The target is a DUF433 domain-containing protein from Chloroflexota.

Target sequence: MTTPTAAFNVTAAHITKTPDVRGGKPCIAGRGIKVQNVYVWHEHLGMSADEIASAYSLSLVQVHAALTYAFEHLDEIRTDILEGERIAEAIQKQNPSRIQEKLNHIQKDGD

Starting binder: ETPEQIAVEVRILRALGILKNRTDPESEALKKQLHEIQGKQIKNEKDPEAQAKLQAEADKVIDAAEALQ

Structure prediction before any mutation:
């Protein structure tokens, strides 16, 4: 049985986590575009890699690196989304929507 | 990236999930609007006034998407 002579991380040059960029989430290197953004545009909006590359002036290598990273790290992407949901919920509890505040004021609930 | 920006992004993701398998013209227009808003948010990351305006735009499109479910 032959052992490979080398294995390469095909996303390492293109995907970075930098503490001060997008909260340290995985991004296309040198850009403020999250891997998560590219994943959703491709998988939920149906944008092709060519369309994403054109829209953001990215190379196909950058787009495909982001997609490869996302599919290899779907648990990380899901965890990041769940963390964001908890943040959104916490903000809503502290600062009710402007509409909800307006409705509460109009109704003058006796609390 | 501020907690408010993270919250808006998650709400956009949720709205896109609602719209994902819909092919009617209204749903397709909402998907396009949400994508355009995301592009502007990325372009204007460090401009708080732009982010607030884009959040307000996103809220309207999100409300429209939620009304479809």
């Amino acid at each position: 049985m032959t052992t490979p002579t080398a294995a390469f991380n095909v996303t390492a040059a293109h995907i970075t986590k930098t503490p001060d960029v997008r909260g340290g989430k995985p991004c296309i290197a040198g850009r403020g575009i999250k891997v998560q953004n590219v994943y959703v545009w491709h998988e939920h909006l149906g944008m092709s890699a060519d369309e994403i590359a054109s829209a953001y002036s990215l190379s196909l290598v950058q787009v495909h690196a982001a997609l490869t990273y996302a599919f290899e790290h779907l648990d990380e992407i899901r965890t990041d989304i769940l963390e964001g949901e908890r943040i959104a919920e916490a903000i809503q509890k502290q600062n009710p929507s402007r509409i909800q505040e307006k409705l509460n004021h109009i109704q003058k609930d006796g609390d | 990236e501020t907690p408010e920006q993270i919250a808006v992004e998650v709400r956009i993701l949720r709205a896109l999930g609602i719209l994902k398998n819909r092919t009617d013209p209204e749903s397709e227009a909402l998907k396009k609007q949400l994508h355009e808003i995301q592009g502007k948010q990325i372009k204007n990351e460090k401009d708080p006034e732009a982010q607030a305006k884009l959040q307000a735009e996103a809220d309207k499109v999100i409300d429209a998407a939620e009304a479809l479910q």

All complexes described here are computer models, and the binding outcomes drawn from them are predictions, not measurements.

## Variant 1: A29R

A29R makes no difference to predicted binding. Neither alanine nor arginine keeps steady contact with the target from this spot on the binder's second helix. The starting design remains the current lead.

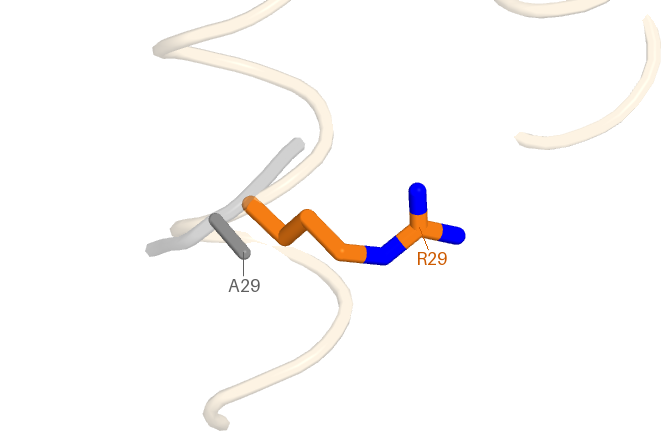
A29R, with the old side chain in gray and the new in orange; target residues, blue in the close-ups, are too distant to appear here. In every panel, a dashed line is a polar contact in that particular model; the text counts only contacts that most of the models share.

## Variant 2: E9R

The predicted effect of E9R on affinity is strongly detrimental. On the binder's first helix, E9 forms salt bridges with target R22 and K34 and hydrogen bonds with Q36 and N37. Arginine keeps only the Q36 bond and brings positive charge near K34, while binder E1 also loses its hold on R22 and K34. This basic patch appears to need an acidic partner.

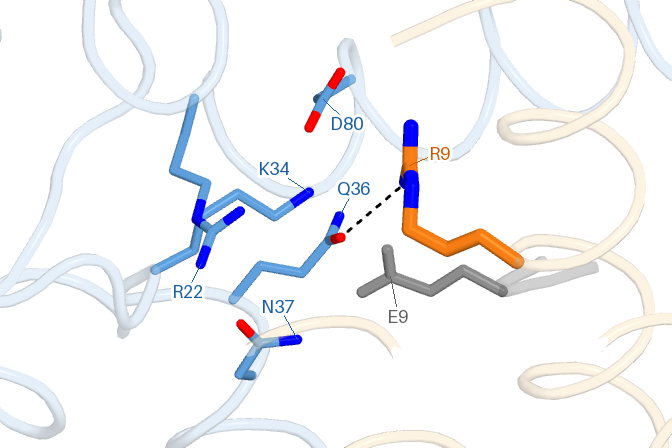
E9R with target R22, K34, Q36 and N37.

## Variant 3: E1Q

One would expect E1Q to bind about as tightly as the current lead. At the binder's N-terminus, E1 rests against target R22 and pairs with the charges of R22 and K34. Glutamine gives up the salt bridges but still lies against R22 and hydrogen-bonds to K34, which seems to suffice.

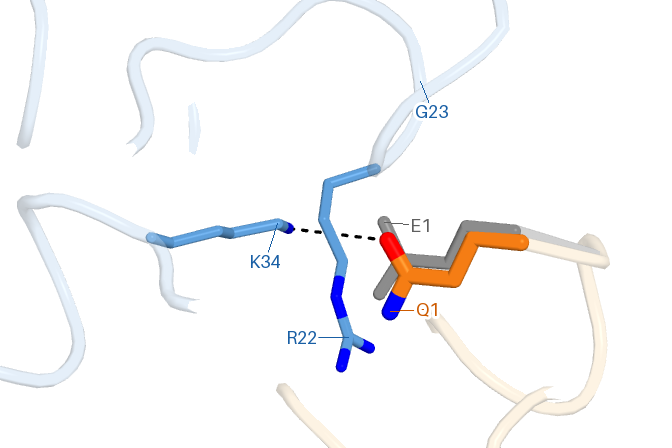
E1Q with target R22, G23 and K34.

## Variant 4: E1K

E1K hurts modeled binding badly. Lysine still touches target R22, but like charges now meet where the salt bridges were, and binder I6, E9 and L13 lose contacts as well. Since neutral glutamine is tolerated, repulsion is a likelier cause than the missing salt bridges.

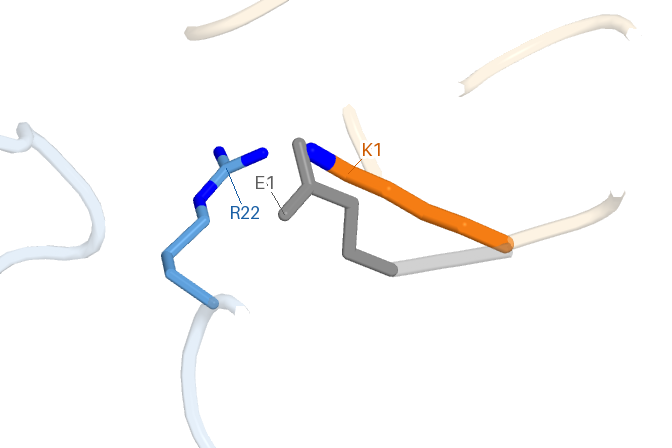
E1K with target R22, the old binder overlaid on the new pose.

## Variant 5: A7V

For A7V, we'd expect binding on par with the current lead's. Binder A7, in the first helix, sits against target A88, and valine extends the contact to I91 and Q92. There appears to be room for a larger side chain, but little reward for it.

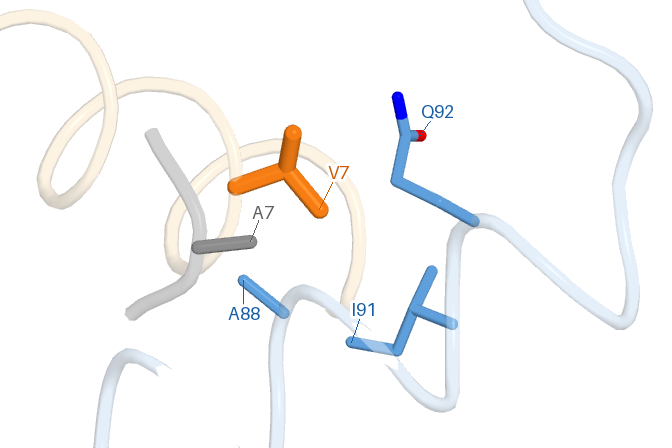
A7V with target A88, I91 and Q92.

## Variant 6: E1D

E1D leaves predicted binding essentially unchanged. The shorter aspartate keeps the salt bridge to target R22, though not the packing against it or the link to K34. Binder position 1 seems to care more about avoiding positive charge than about length.

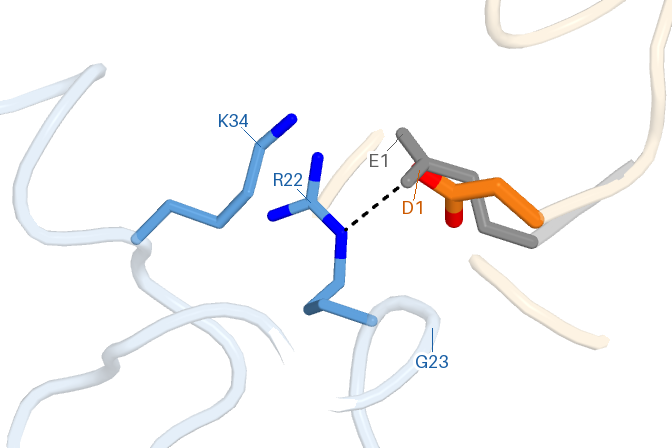
E1D with target R22, G23 and K34.

## Variant 7: V10S

No effect on affinity is expected from V10S. Binder V10 lies against G84 and E85 on a target helix. Serine keeps these contacts and adds a hydrogen bond to the G84 backbone, perhaps offsetting its smaller nonpolar surface.

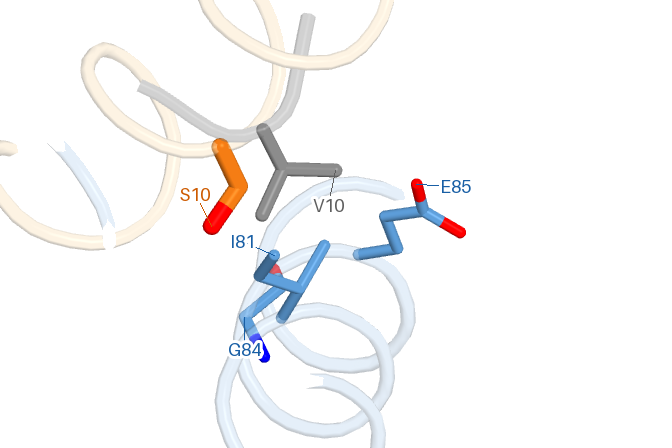
V10S with target I81, G84 and E85.

## Variant 8: I42M

One would expect I42M to bind far more weakly than the current lead. From the binder's second helix, I42 nestles against target I33 and W41. Methionine keeps W41 but trades I33 for Y56, and binder E9 loses its salt bridge to R22. Both side chains are hydrophobic, so isoleucine's branched shape probably matters.

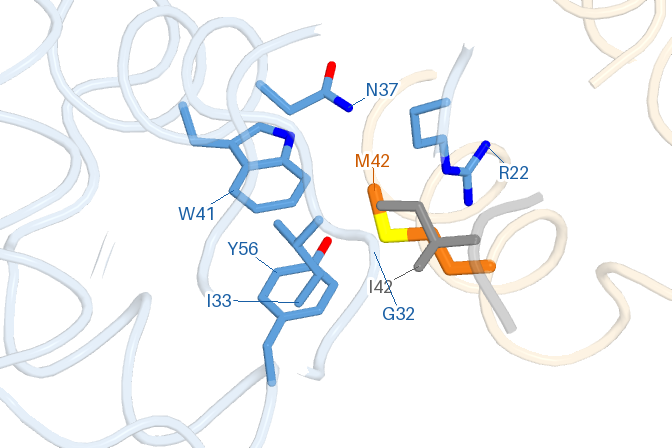
I42M with target I33, W41, Y56 and nearby residues.

## Variant 9: E4Y and I6Q

Together, E4Y and I6Q hurt predicted binding severely. Binder E4 only grazes target I91, whereas tyrosine packs against it. Binder I6 covers target G84 and I87, but glutamine merely brushes K25, D80 and G84. Losing that nonpolar fit is a plausible cause, although the two edits cannot be separated.

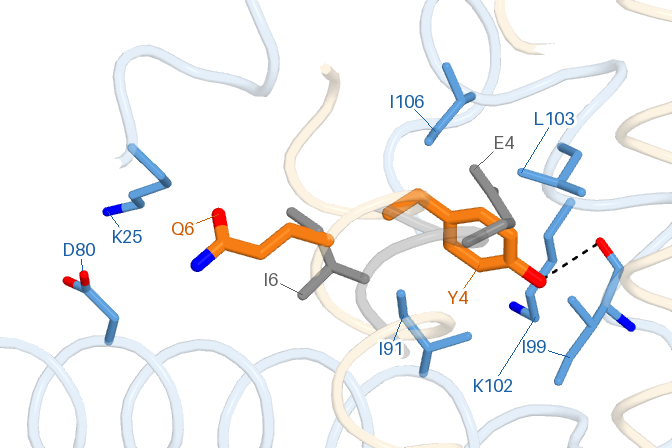
E4Y and I6Q with target K25, D80, I91 and nearby residues.

## Variant 10: E4L and R14M

With E4L and R14M, we'd expect much weaker binding than the current lead's. Leucine packs against target I91, while methionine gives up the salt bridge from binder R14 to target E85 and hardly reaches that residue. Either edit could be responsible, and added contact with I91 again comes without an overall gain.

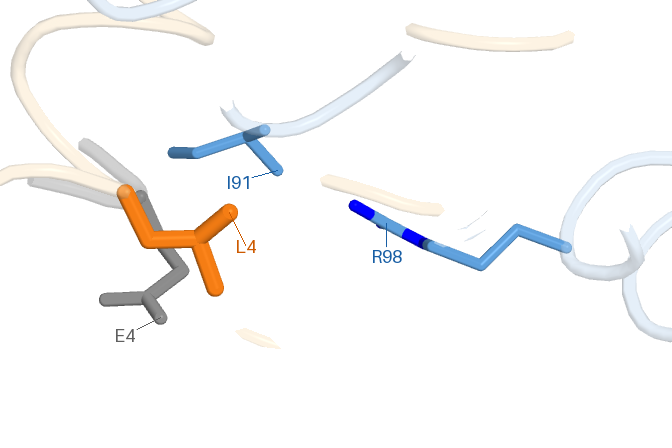
E4L with target I91 and R98.

## Variant 11: L13Y and R14Y

L13Y and R14Y together make no appreciable difference to modeled binding. Y13 keeps leucine's contacts with target Q36, V40 and I81 and adds hydrogen bonds to Q36 and N37. Y14 has no lasting target contact. Either the salt bridge to target E85 is dispensable or Y13 makes up for it.

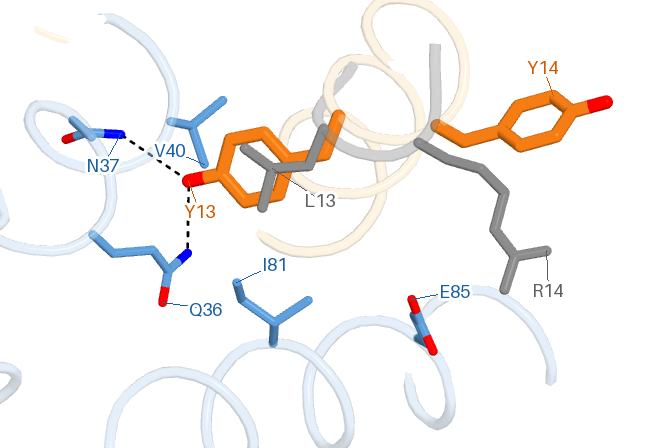
L13Y and R14Y with target Q36, N37, V40, I81 and E85.

## Variant 12: A7Q

The predicted effect of A7Q on affinity is negligible. Glutamine retains alanine's contact with target A88 and also reaches I91. As with valine, covering more of this helix from binder position 7 seems to bring nothing.

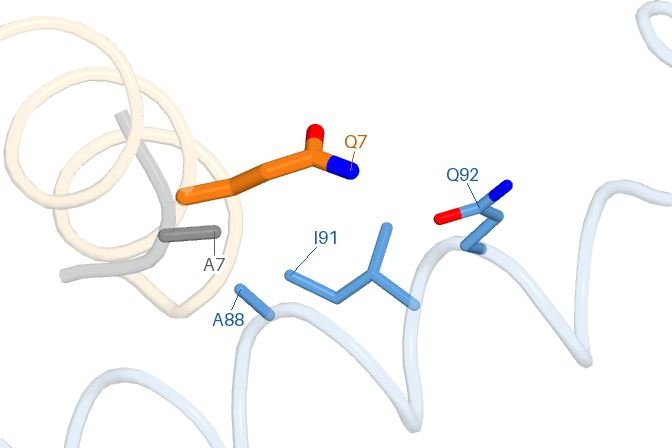
A7Q with target A88, I91 and Q92.

## Variant 13: E4F and I6Q

One would expect the variant with E4F and I6Q to bind much less tightly than the current lead. Phenylalanine packs against target I91, while glutamine keeps G84 but loses I87. Both variants carrying I6Q fare badly, but so does every variant with a bulky hydrophobic residue at binder position 4, so the cause stays unresolved.

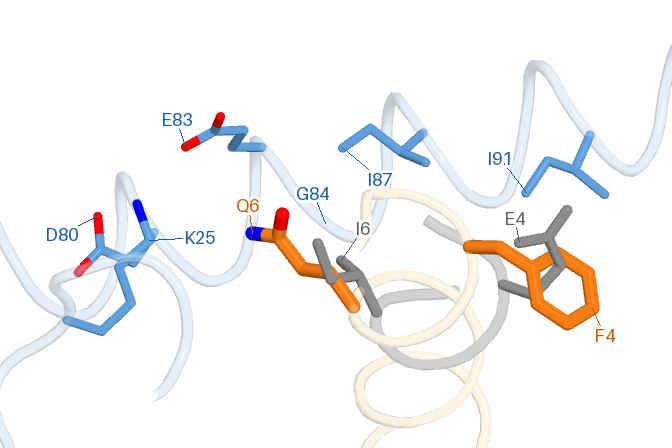
E4F and I6Q with target G84, I87, I91 and nearby residues.

## Variant 14: E4D and K20R

The combination of E4D and K20R neither helps nor hurts predicted binding. Aspartate keeps the negative charge and only skims target I91, as glutamate does. At binder position 20, arginine preserves lysine's contact with target H44 and adds a hydrogen bond to the backbone of target E43. The starting design is still the current lead.

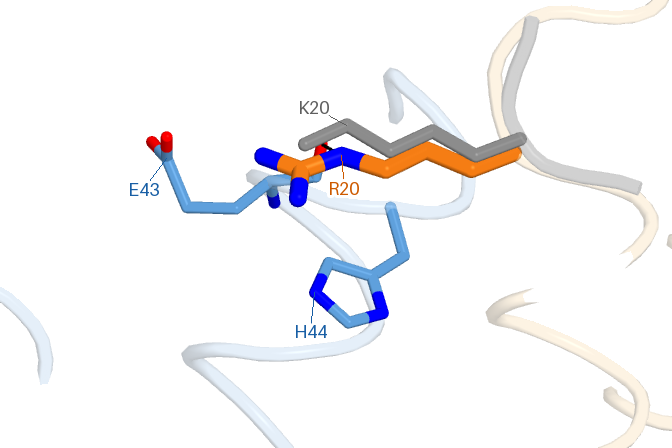
K20R with target E43 and H44.

## Variant 15: L13F and K43E

With L13F and K43E, we'd expect stronger binding than the current lead's. Phenylalanine keeps leucine's contacts with target Q36, V40 and I81 and also lies against N37. Binder position 43 has no steady target contact with either charge. The gain comes even though binder R11 now sits near the like-charged target R98. Fuller packing by the ring is a reasonable explanation, but K43E may contribute. This variant becomes the current lead.

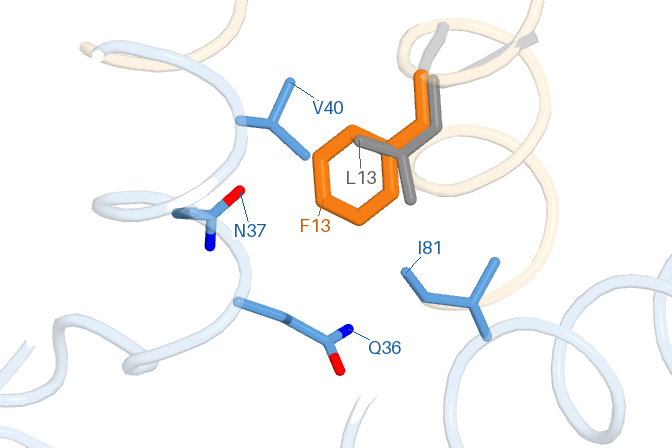
L13F with target Q36, N37, V40 and I81.

## Variant 16: E4H and F13L

E4H and F13L make predicted binding weaker. In the current lead, binder E4 rests against target I91, which histidine scarcely reaches. Returning to leucine keeps target V40 and I81 but loses Q36 and N37. This fits a benefit from F13, though the accompanying E4H prevents a clean test. Neither edit is kept.

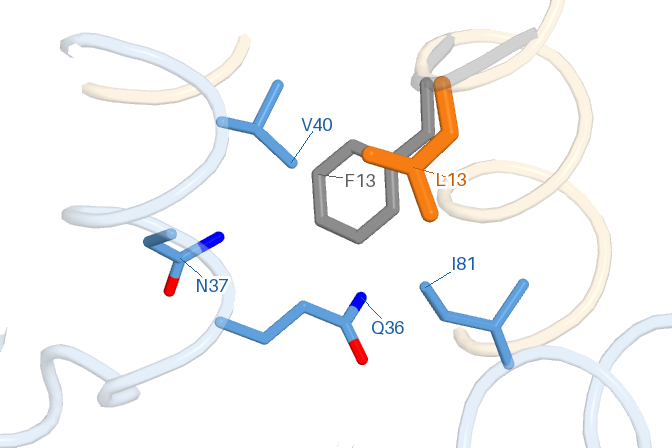
F13L with target Q36, N37, V40 and I81.

## Variant 17: Q38N

The predicted effect of Q38N on affinity is beneficial. On the binder's second helix, Q38 hydrogen-bonds to target W41, whereas the shorter asparagine has only slight contact with W41 and Y56. Those local changes do not explain the gain. Binder K46 does acquire a salt bridge with target D20, so the shorter side chain may let the nearby loop settle better. Q38N joins L13F and K43E in the current lead.

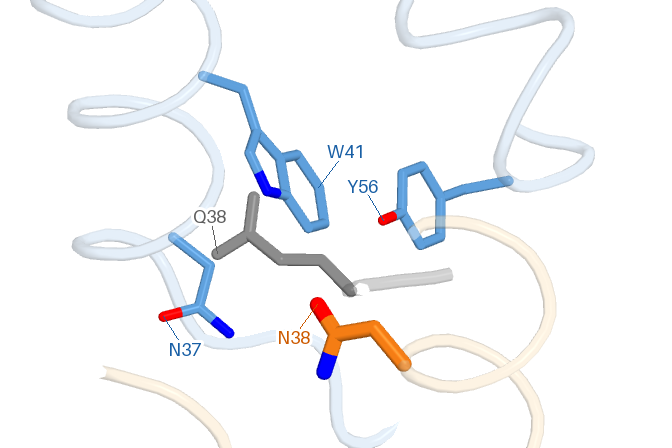
Q38N with target N37, W41 and Y56.

## Variant 18: V10I and E66A

One would expect the variant with V10I and E66A to bind about as tightly as the current lead. Isoleucine keeps valine's contacts with target G84 and A88 but loses E85. On the binder's third helix, alanine removes a marginal contact with target R98. Binder D63 also loses its salt bridge to R98, with no evident net cost. The current lead stands.

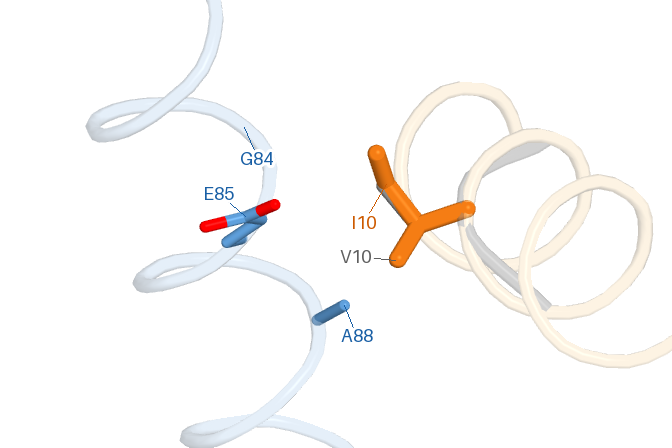
V10I with target G84, E85 and A88.

## What the predictions favor

The best design carries L13F, K43E and Q38N, and is predicted to bind far better than the starting design.

Final binder: ETPEQIAVEVRIFRALGILKNRTDPESEALKKQLHEINGKQIENEKDPEAQAKLQAEADKVIDAAEALQ

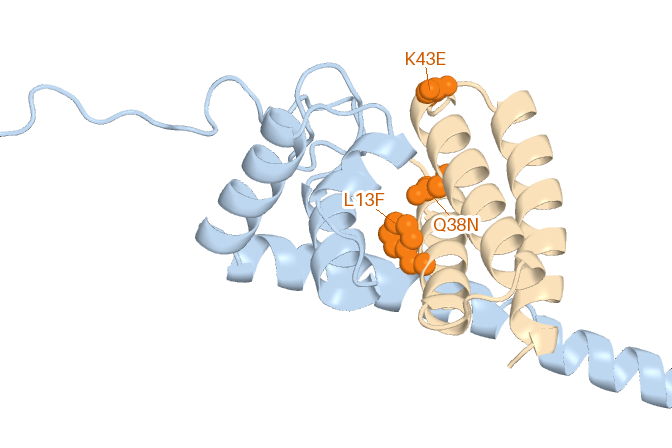
The final complex, with the target in pale blue, the binder in pale orange and the changed side chains as orange spheres.

The predictions favor an acidic residue at binder position 9, facing target R22 and K34, and an acidic or neutral polar one at position 1. Positive charge at either is best avoided.

Shape appears to matter in the nonpolar contacts. The favored design has phenylalanine at position 13, finally seated against target N37, V40 and W41, and isoleucine rather than methionine at position 42, against target G32 and I33. Asparagine is preferred to glutamine at position 38, alongside a salt bridge from binder K46 to target D20. Binder H35 against target Y56 and D59 and D63 against target R98 also form part of the modeled interface, though none is edited.

Along the target helix from G84 to I91, binder positions 7 and 10 accept both polar and nonpolar replacements without a predicted gain. The cautious choice is to keep isoleucine at position 6 and an acidic residue at position 4, avoiding glutamine at the former and bulky hydrophobic residues at the latter, although those edits are only ever tested in pairs.